# Side-chain recognition between a nanobody and a DUF370 protein

The target was a DUF370 domain-containing protein from Clostridia.

Target sequence: MESLYLHLEQDSVILKKNIIGIFDMNKTTVSKKTREYLNQAEREGRVRYVSYDLPKSFILCREGESIVVYISRLSSETVRGRIDSFL

Starting nanobody, numbered sequentially along the chain: EVQLVESGGGVVQPGGSLRLSCAASGFSVSTFNLYWYRQAAGIERELIASIMPDGSTRYVDSVKGRFTISRDNSENTMYLQMNSLRAEDTGLYYCTAFGFVGLSENDDNFPYWGQGTLVTVSS

Predicted starting complex, target first:
Amino acid sequence: MESLYLHLEQDSVILKKNIIGIFDMNKTTVSKKTREYLNQAEREGRVRYVSYDLPKSFILCREGESIVVYISRLSSETVRGRIDSFL
Amino acid sequence: EVQLVESGGGVVQPGGSLRLSCAASGFSVSTFNLYWYRQAAGIERELIASIMPDGSTRYVDSVKGRFTISRDNSENTMYLQMNSLRAEDTGLYYCTAFGFVGLSENDDNFPYWGQGTLVTVSS
């Protein structure tokens, strides 16, 4: 059975159904609008750093009426693979 | 254009000290997460220290108490003070940065890596 949860590093987990999108940090943070959005989310305390390593991806999740941004050292391809994987 | 230039590496005896520098251009060190990594031969780069815009720092256990990360906003430079050096500290040391603020919209080198500076600890 496929898990309801996406497991990230350091025991961080997210409900798969809450995931809005998965983005590469390099490809999407070039956009001024994306950088402004992520900066604002950080100032509002809506950013969660999953590890101490350099970020490679970010994951937008709906949590109630807020959008939370998870910052991961895993590539977006790796994160998508963990979502799609079967036993 | 974003650049990071490491310097200050060299050959030192065990127990010695070195201070590494990471001169940044194209962005402000005051608003970015800053990192030191090192790479020994045959091993992937490992994070050793980080400093956040609010000044908070983190270190891996193997360097805690011996290394100090810092920055000088007026010189736009990050430093790594390395004390009580050991043979296992030998490696190529890199600095890098991450941030959402202050980047030009044409900058697509993220994360930003320099060439590194070599530290050799030998008797």

All structures and effects on binding described here were computed predictions, not measurements.

## 1. F100L and G102M

F100L with G102M gave a better predicted binder. In the nanobody's CDR3, F100 had rested against target M25, L38 and N39. Leucine kept the contact with L38 and reached target E42 and V47, while M102, like the glycine before it, had no steady partner. The pose also shifted, bringing binder S50 and M52 against target Y52.

A smaller aliphatic side chain may have fitted better between the target's helix and strand, although the effects of the two mutations could not be separated. This variant became the parent.

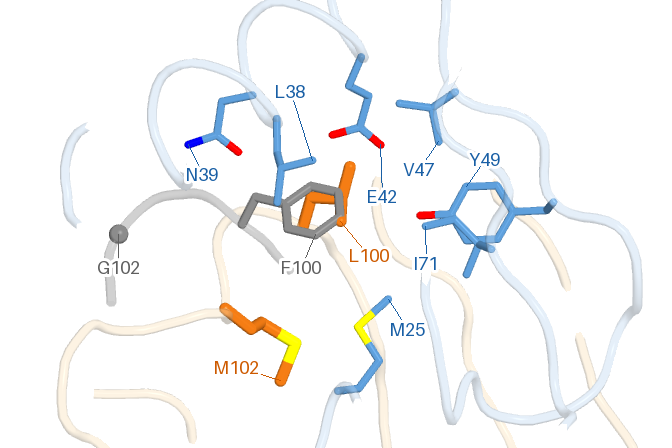
F100L and G102M near target L38, E42 and V47, with old side chains in gray, new ones in orange and target residues in blue. In every panel, a dashed line is a polar contact in that particular model; a bond that most other predictions lack is treated as absent in the text.

## 2. Y35W and T96W

For the Y35W and T96W variant, predicted affinity declined sharply. Binder Y35 in CDR1 and T96 in CDR3 had both touched target L54, with Y35 also meeting the adjacent D53. The variant could not be placed on the target with confidence. Two indole rings probably overcrowded the space around one leucine, and the parent was kept.

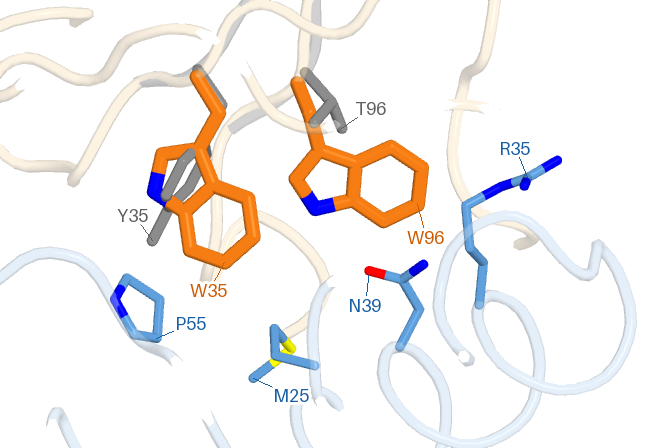
Y35W and T96W with target M25, R35, N39 and P55, the parent superimposed on the variant's pose.

## 3. Y35R and S104E

The modelled outcome of Y35R with S104E was a large loss of engagement. No reliable pose emerged, and neither mutation was retained. Binder S104 in CDR3 had only grazed target R35, whereas Y35 had lain against target D53 and L54. Although both new charges had potential partners nearby, burying arginine beside a leucine may have cost more than any salt bridge could repay. The glutamate could also have contributed.

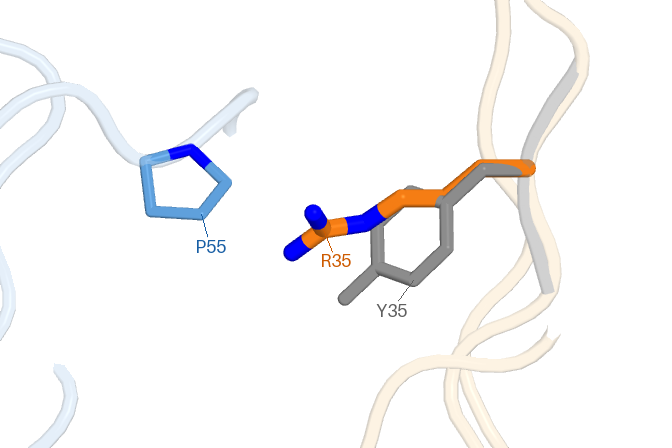
Y35R and target P55, with the parent overlaid on the variant's pose.

## 4. Y35W and A97M

Y35W combined with A97M was predicted to weaken binding greatly. Binder A97 in CDR3 had made only marginal contact with target L54, which Y35 also flanked. Enlarging both left the complex without a dependable arrangement, again suggesting limited room around this target loop. The parent stayed unchanged.

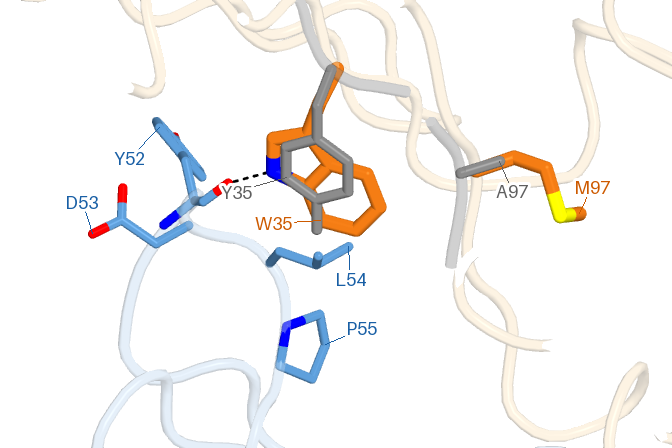
Y35W and A97M with target Y52, D53, L54 and P55.

## 5. T57I and R58K

T57I with R58K left the computed interaction about as it was. In CDR2, lysine lay against target Y52 as arginine had, plausibly because both offer a long aliphatic stem to the ring. Binder T57 had merely brushed that tyrosine, and isoleucine found no steady contact. Small exchanges of contacts elsewhere brought no net benefit, and the variant was set aside.

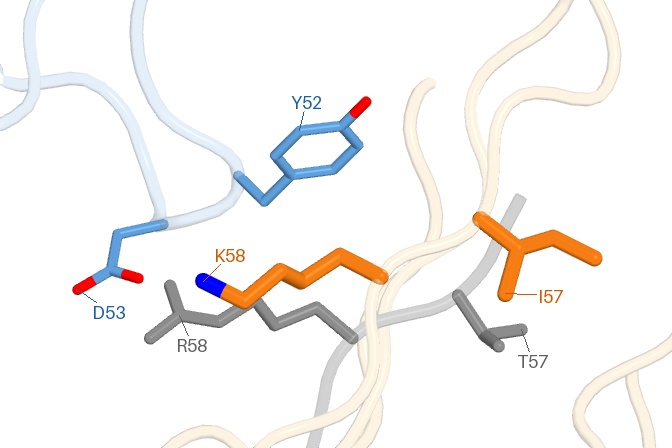
R58K and T57I beside target Y52 and D53.

## 6. S56M and R58P

S56M with R58P produced essentially no change in predicted binding. Methionine gave up the hydrogen bond from binder S56 to target Y52, but both new CDR2 residues still touched the ring. This tyrosine appeared to accept varied neighbors, with little dependence on that bond. The parent was retained.

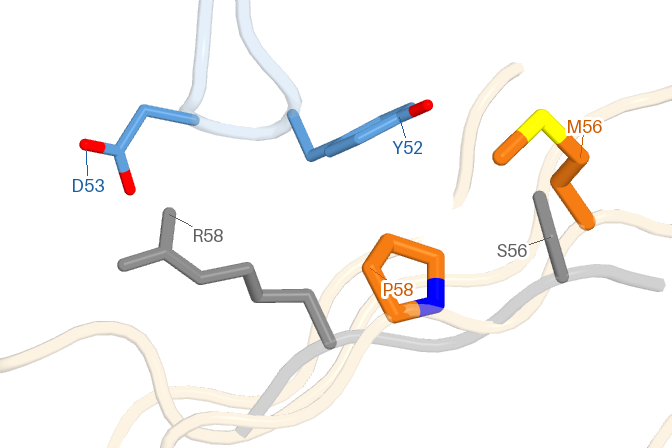
R58P and S56M beside target Y52 and D53.

## 7. R58K and P111T

For the R58K and P111T variant, predicted affinity improved greatly. Both positions kept their partners: K58 met target Y52, and T111 in CDR3 met target L54. The contact changes lay elsewhere. Binder L100 reached target I71 and M102 settled against target K32 and R35, while the losses included a hydrogen bond from framework Y37 to the target L54 backbone.

Replacing proline may have freed CDR3 to sit better along the target helix. The neutral result for R58K in variant 5 was consistent with this, but P111T was never tested alone. Both mutations passed into the new parent.

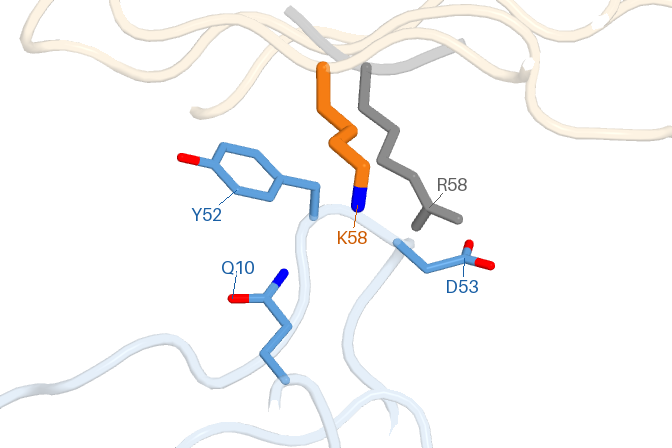
R58K with target Q10, Y52 and D53.

## 8. L100I

The outcome of L100I was a loss in predicted engagement. Isoleucine preserved the contacts with target L38, E42 and V47 but no longer reached I71, and binder M102 lost touch with target K32. Backbone hydrogen bonds formed to target R35 and N39, so the contacts alone did not explain the decline. Branching closer to the backbone may have suited the site less well, and leucine was kept.

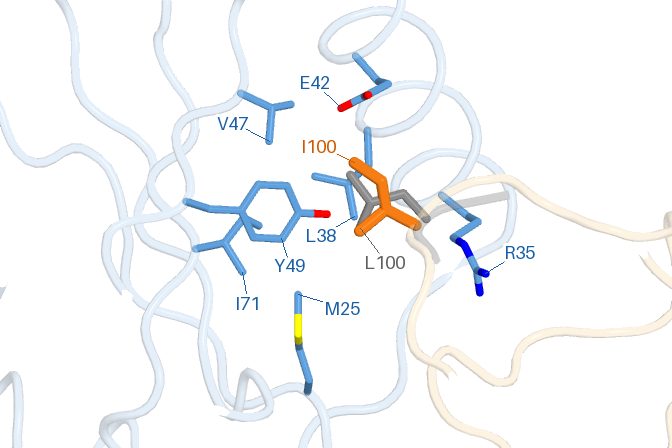
L100I among target R35, L38, E42, V47 and I71.

## 9. Y35S and S56D

Y35S with S56D left modelled binding much as it was. Serine surrendered the tyrosine's contacts with target D53 and L54 and only skimmed Y52. Meanwhile, binder D56 hydrogen-bonded to target Y52, binder N33 to target Y49, and framework Y37 once more to the target L54 backbone.

These bonds may have offset the lost packing. An aromatic ring at binder position 35 seemed dispensable, at least alongside S56D, but the variant offered no advantage and was not carried forward.

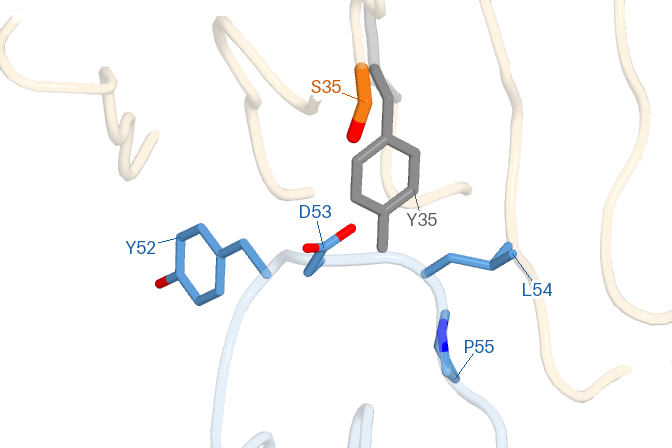
Y35S beside the target loop from Y52 to P55.

## 10. V101Y and D108V

V101Y with D108V had little net effect on the predicted interaction. In CDR3, Y101 kept valine's backbone hydrogen bond to target R35 and added contacts with target E42 and R43. V108 lost the aspartate's backbone bond to R35 and made only glancing contact with that residue and target V30. A salt bridge between binder E105 and target K32 also disappeared. Gains and losses may have cancelled, and the parent stood.

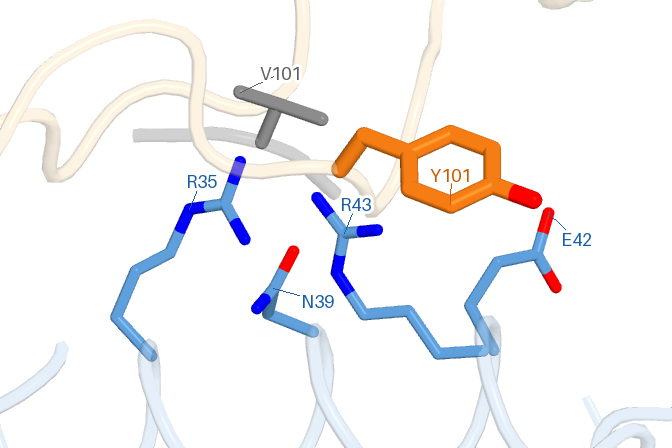
V101Y with target R35, N39, E42 and R43.

## 11. F98I

F98I gave a far worse predicted binder. The CDR3 phenylalanine had spanned target M25, Y49 and P55, and with isoleucine no trustworthy pose was found. Because this mutation stood alone, it showed that hydrophobicity was not enough here. A broad, flat ring probably joined the methionine, tyrosine and proline surfaces in a way that a short branched chain could not. F98 was retained.

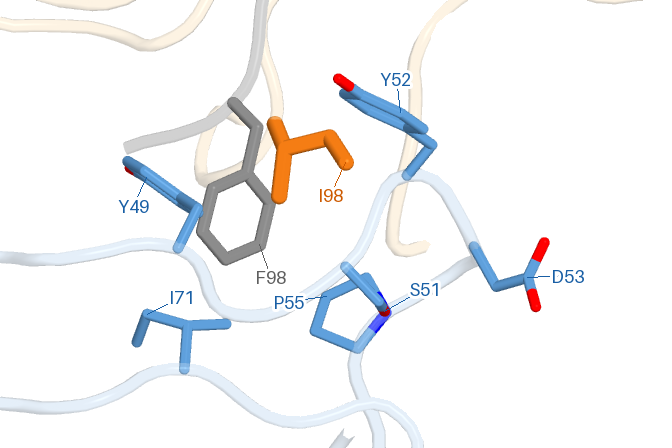
F98I with target Y49, Y52, P55 and I71, the parent superimposed on the variant's pose.

## 12. Y35K and T111W

For the Y35K and T111W variant, computed affinity fell steeply. Both original residues had bordered target L54, and their replacement left the binding mode uncertain. A charge on one side of the leucine and a bulky ring on the other could each have spoiled its enclosure. Neither mutation was kept.

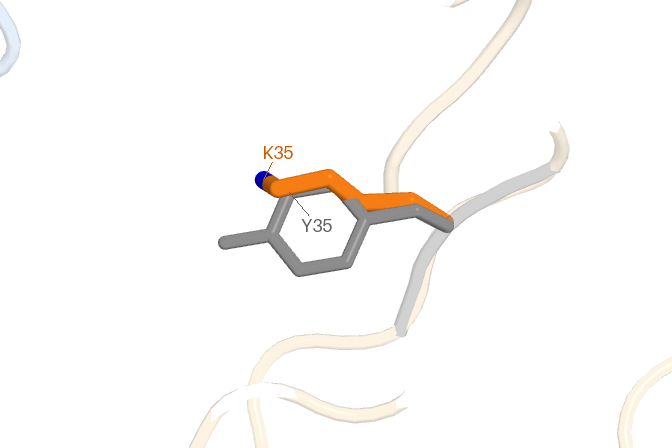
Y35K with the parent overlaid on the variant's pose and no target residue within drawing range.

## 13. D108N

The outcome of D108N was an improvement in predicted engagement. Aspartate had contributed only a backbone hydrogen bond to target R35. Asparagine kept it, bonded through its side chain to R35 and the backbones of target K27 and V30, and nestled against K27 and R35. Neighboring binder N109 also gained a hydrogen bond to target K27.

An amide can donate hydrogen bonds as well as accept them, which a carboxylate cannot. This probably mattered more than removal of the charge, since valine had brought no gain in variant 10. The D108N variant became the parent.

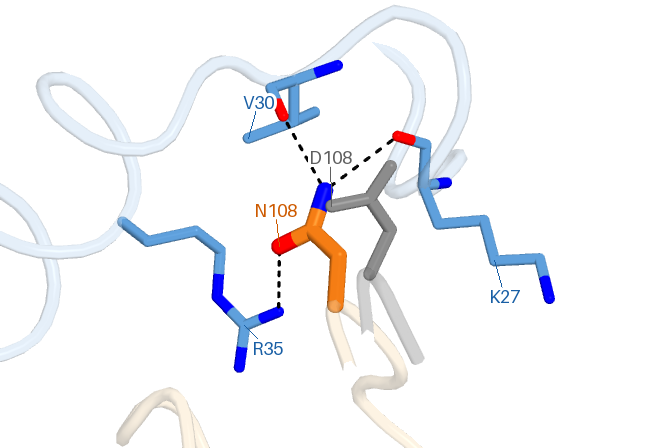
D108N with target K27, V30 and R35.

## 14. F98L and L100Q

F98L with L100Q was expected to weaken binding severely. Binder F98 had covered target M25, Y49 and P55, and L100 had lain against target L38, E42 and V47. The variant had no well-defined position on the target. Losing the ring echoed variant 11, although placing a polar amide in a largely nonpolar site may also have been costly. The parent was kept.

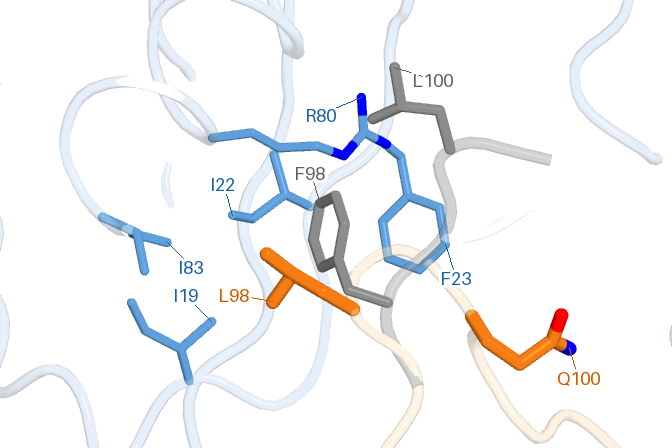
F98L and L100Q with target I19, I22, F23, R80 and I83, the parent superimposed on the variant's pose.

## 15. M102P

M102P weakened the modelled interaction with the target. Methionine had stretched along target K32 and R35, whereas proline touched only target N39. Further along CDR3, N108 lost its side-chain hydrogen bonds to target K27, V30 and R35. Proline's constrained backbone may therefore have disturbed the loop beyond the mutated site. M102 remained in the parent.

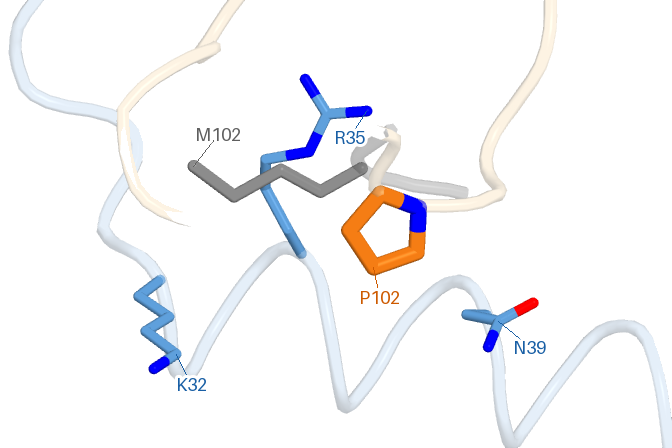
M102P beside target K32, R35 and N39.

## 16. K58W and L100Y

K58W with L100Y gave a much worse predicted binder. W58 still met target Y52. Y100 kept target L38 and E42, added N39 and hydrogen-bonded to Y49, but lost target V47 and the backbone bond to R35. Binder F98 also parted from target Y49, M52 from target Y52, and N108 from the target K27 backbone.

The larger residue at position 100 may have displaced its neighbors, though the tryptophan's share of the loss was unknown. The variant was not adopted.

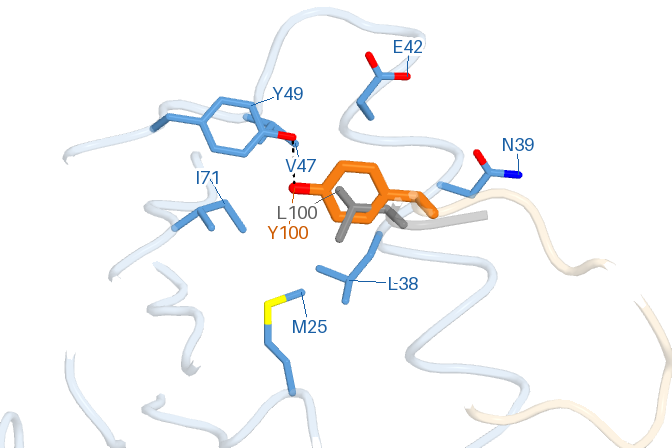
L100Y among target L38, N39, E42, V47 and Y49.

## The final design and the target's preferences

The best design was variant 13, carrying R58K, F100L, G102M, D108N and P111T. Its predicted binding was far better than that of the starting nanobody, and its interface was modelled with moderate confidence.

Final sequence: EVQLVESGGGVVQPGGSLRLSCAASGFSVSTFNLYWYRQAAGIERELIASIMPDGSTKYVDSVKGRFTISRDNSENTMYLQMNSLRAEDTGLYYCTAFGLVMLSENDNNFTYWGQGTLVTVSS

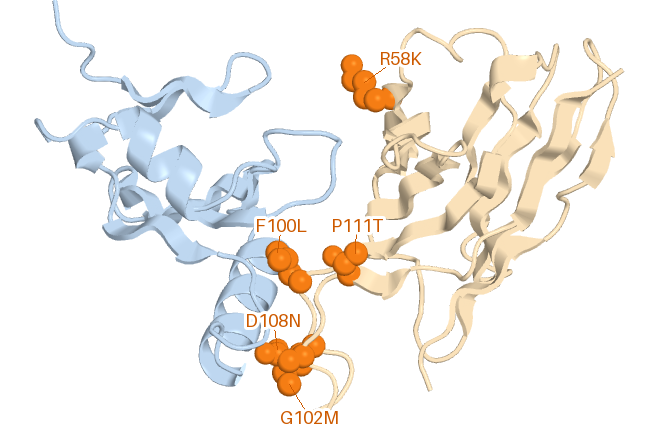
The final complex, with the target in pale blue, the binder in pale orange and side chains that differ from the start as orange spheres.

The predictions favored an interface carried mainly by CDR3. They called for an aromatic ring at binder position 98, across target M25, Y49 and P55, and for leucine at 100, against target L38, E42 and V47. Even isoleucine was a poorer choice at either site. Methionine was preferred to proline at binder position 102, along target K32 and R35, and asparagine was favored at 108, where it could bond to target R35 and the backbones of K27 and V30.

Target L54 was enclosed by binder Y35, Y37, T96, T111 and W113. The predictions favored keeping this enclosure uncrowded and uncharged: every variant that introduced tryptophan or a positive charge there fared far worse, although each carried two mutations. The CDR2 residues facing target Y52 were more permissive, accepting lysine, arginine or proline at position 58. The changes to avoid were thus added bulk or charge around target L54, loss of the binder's ring at 98, a large or polar residue at 100, and proline at 102.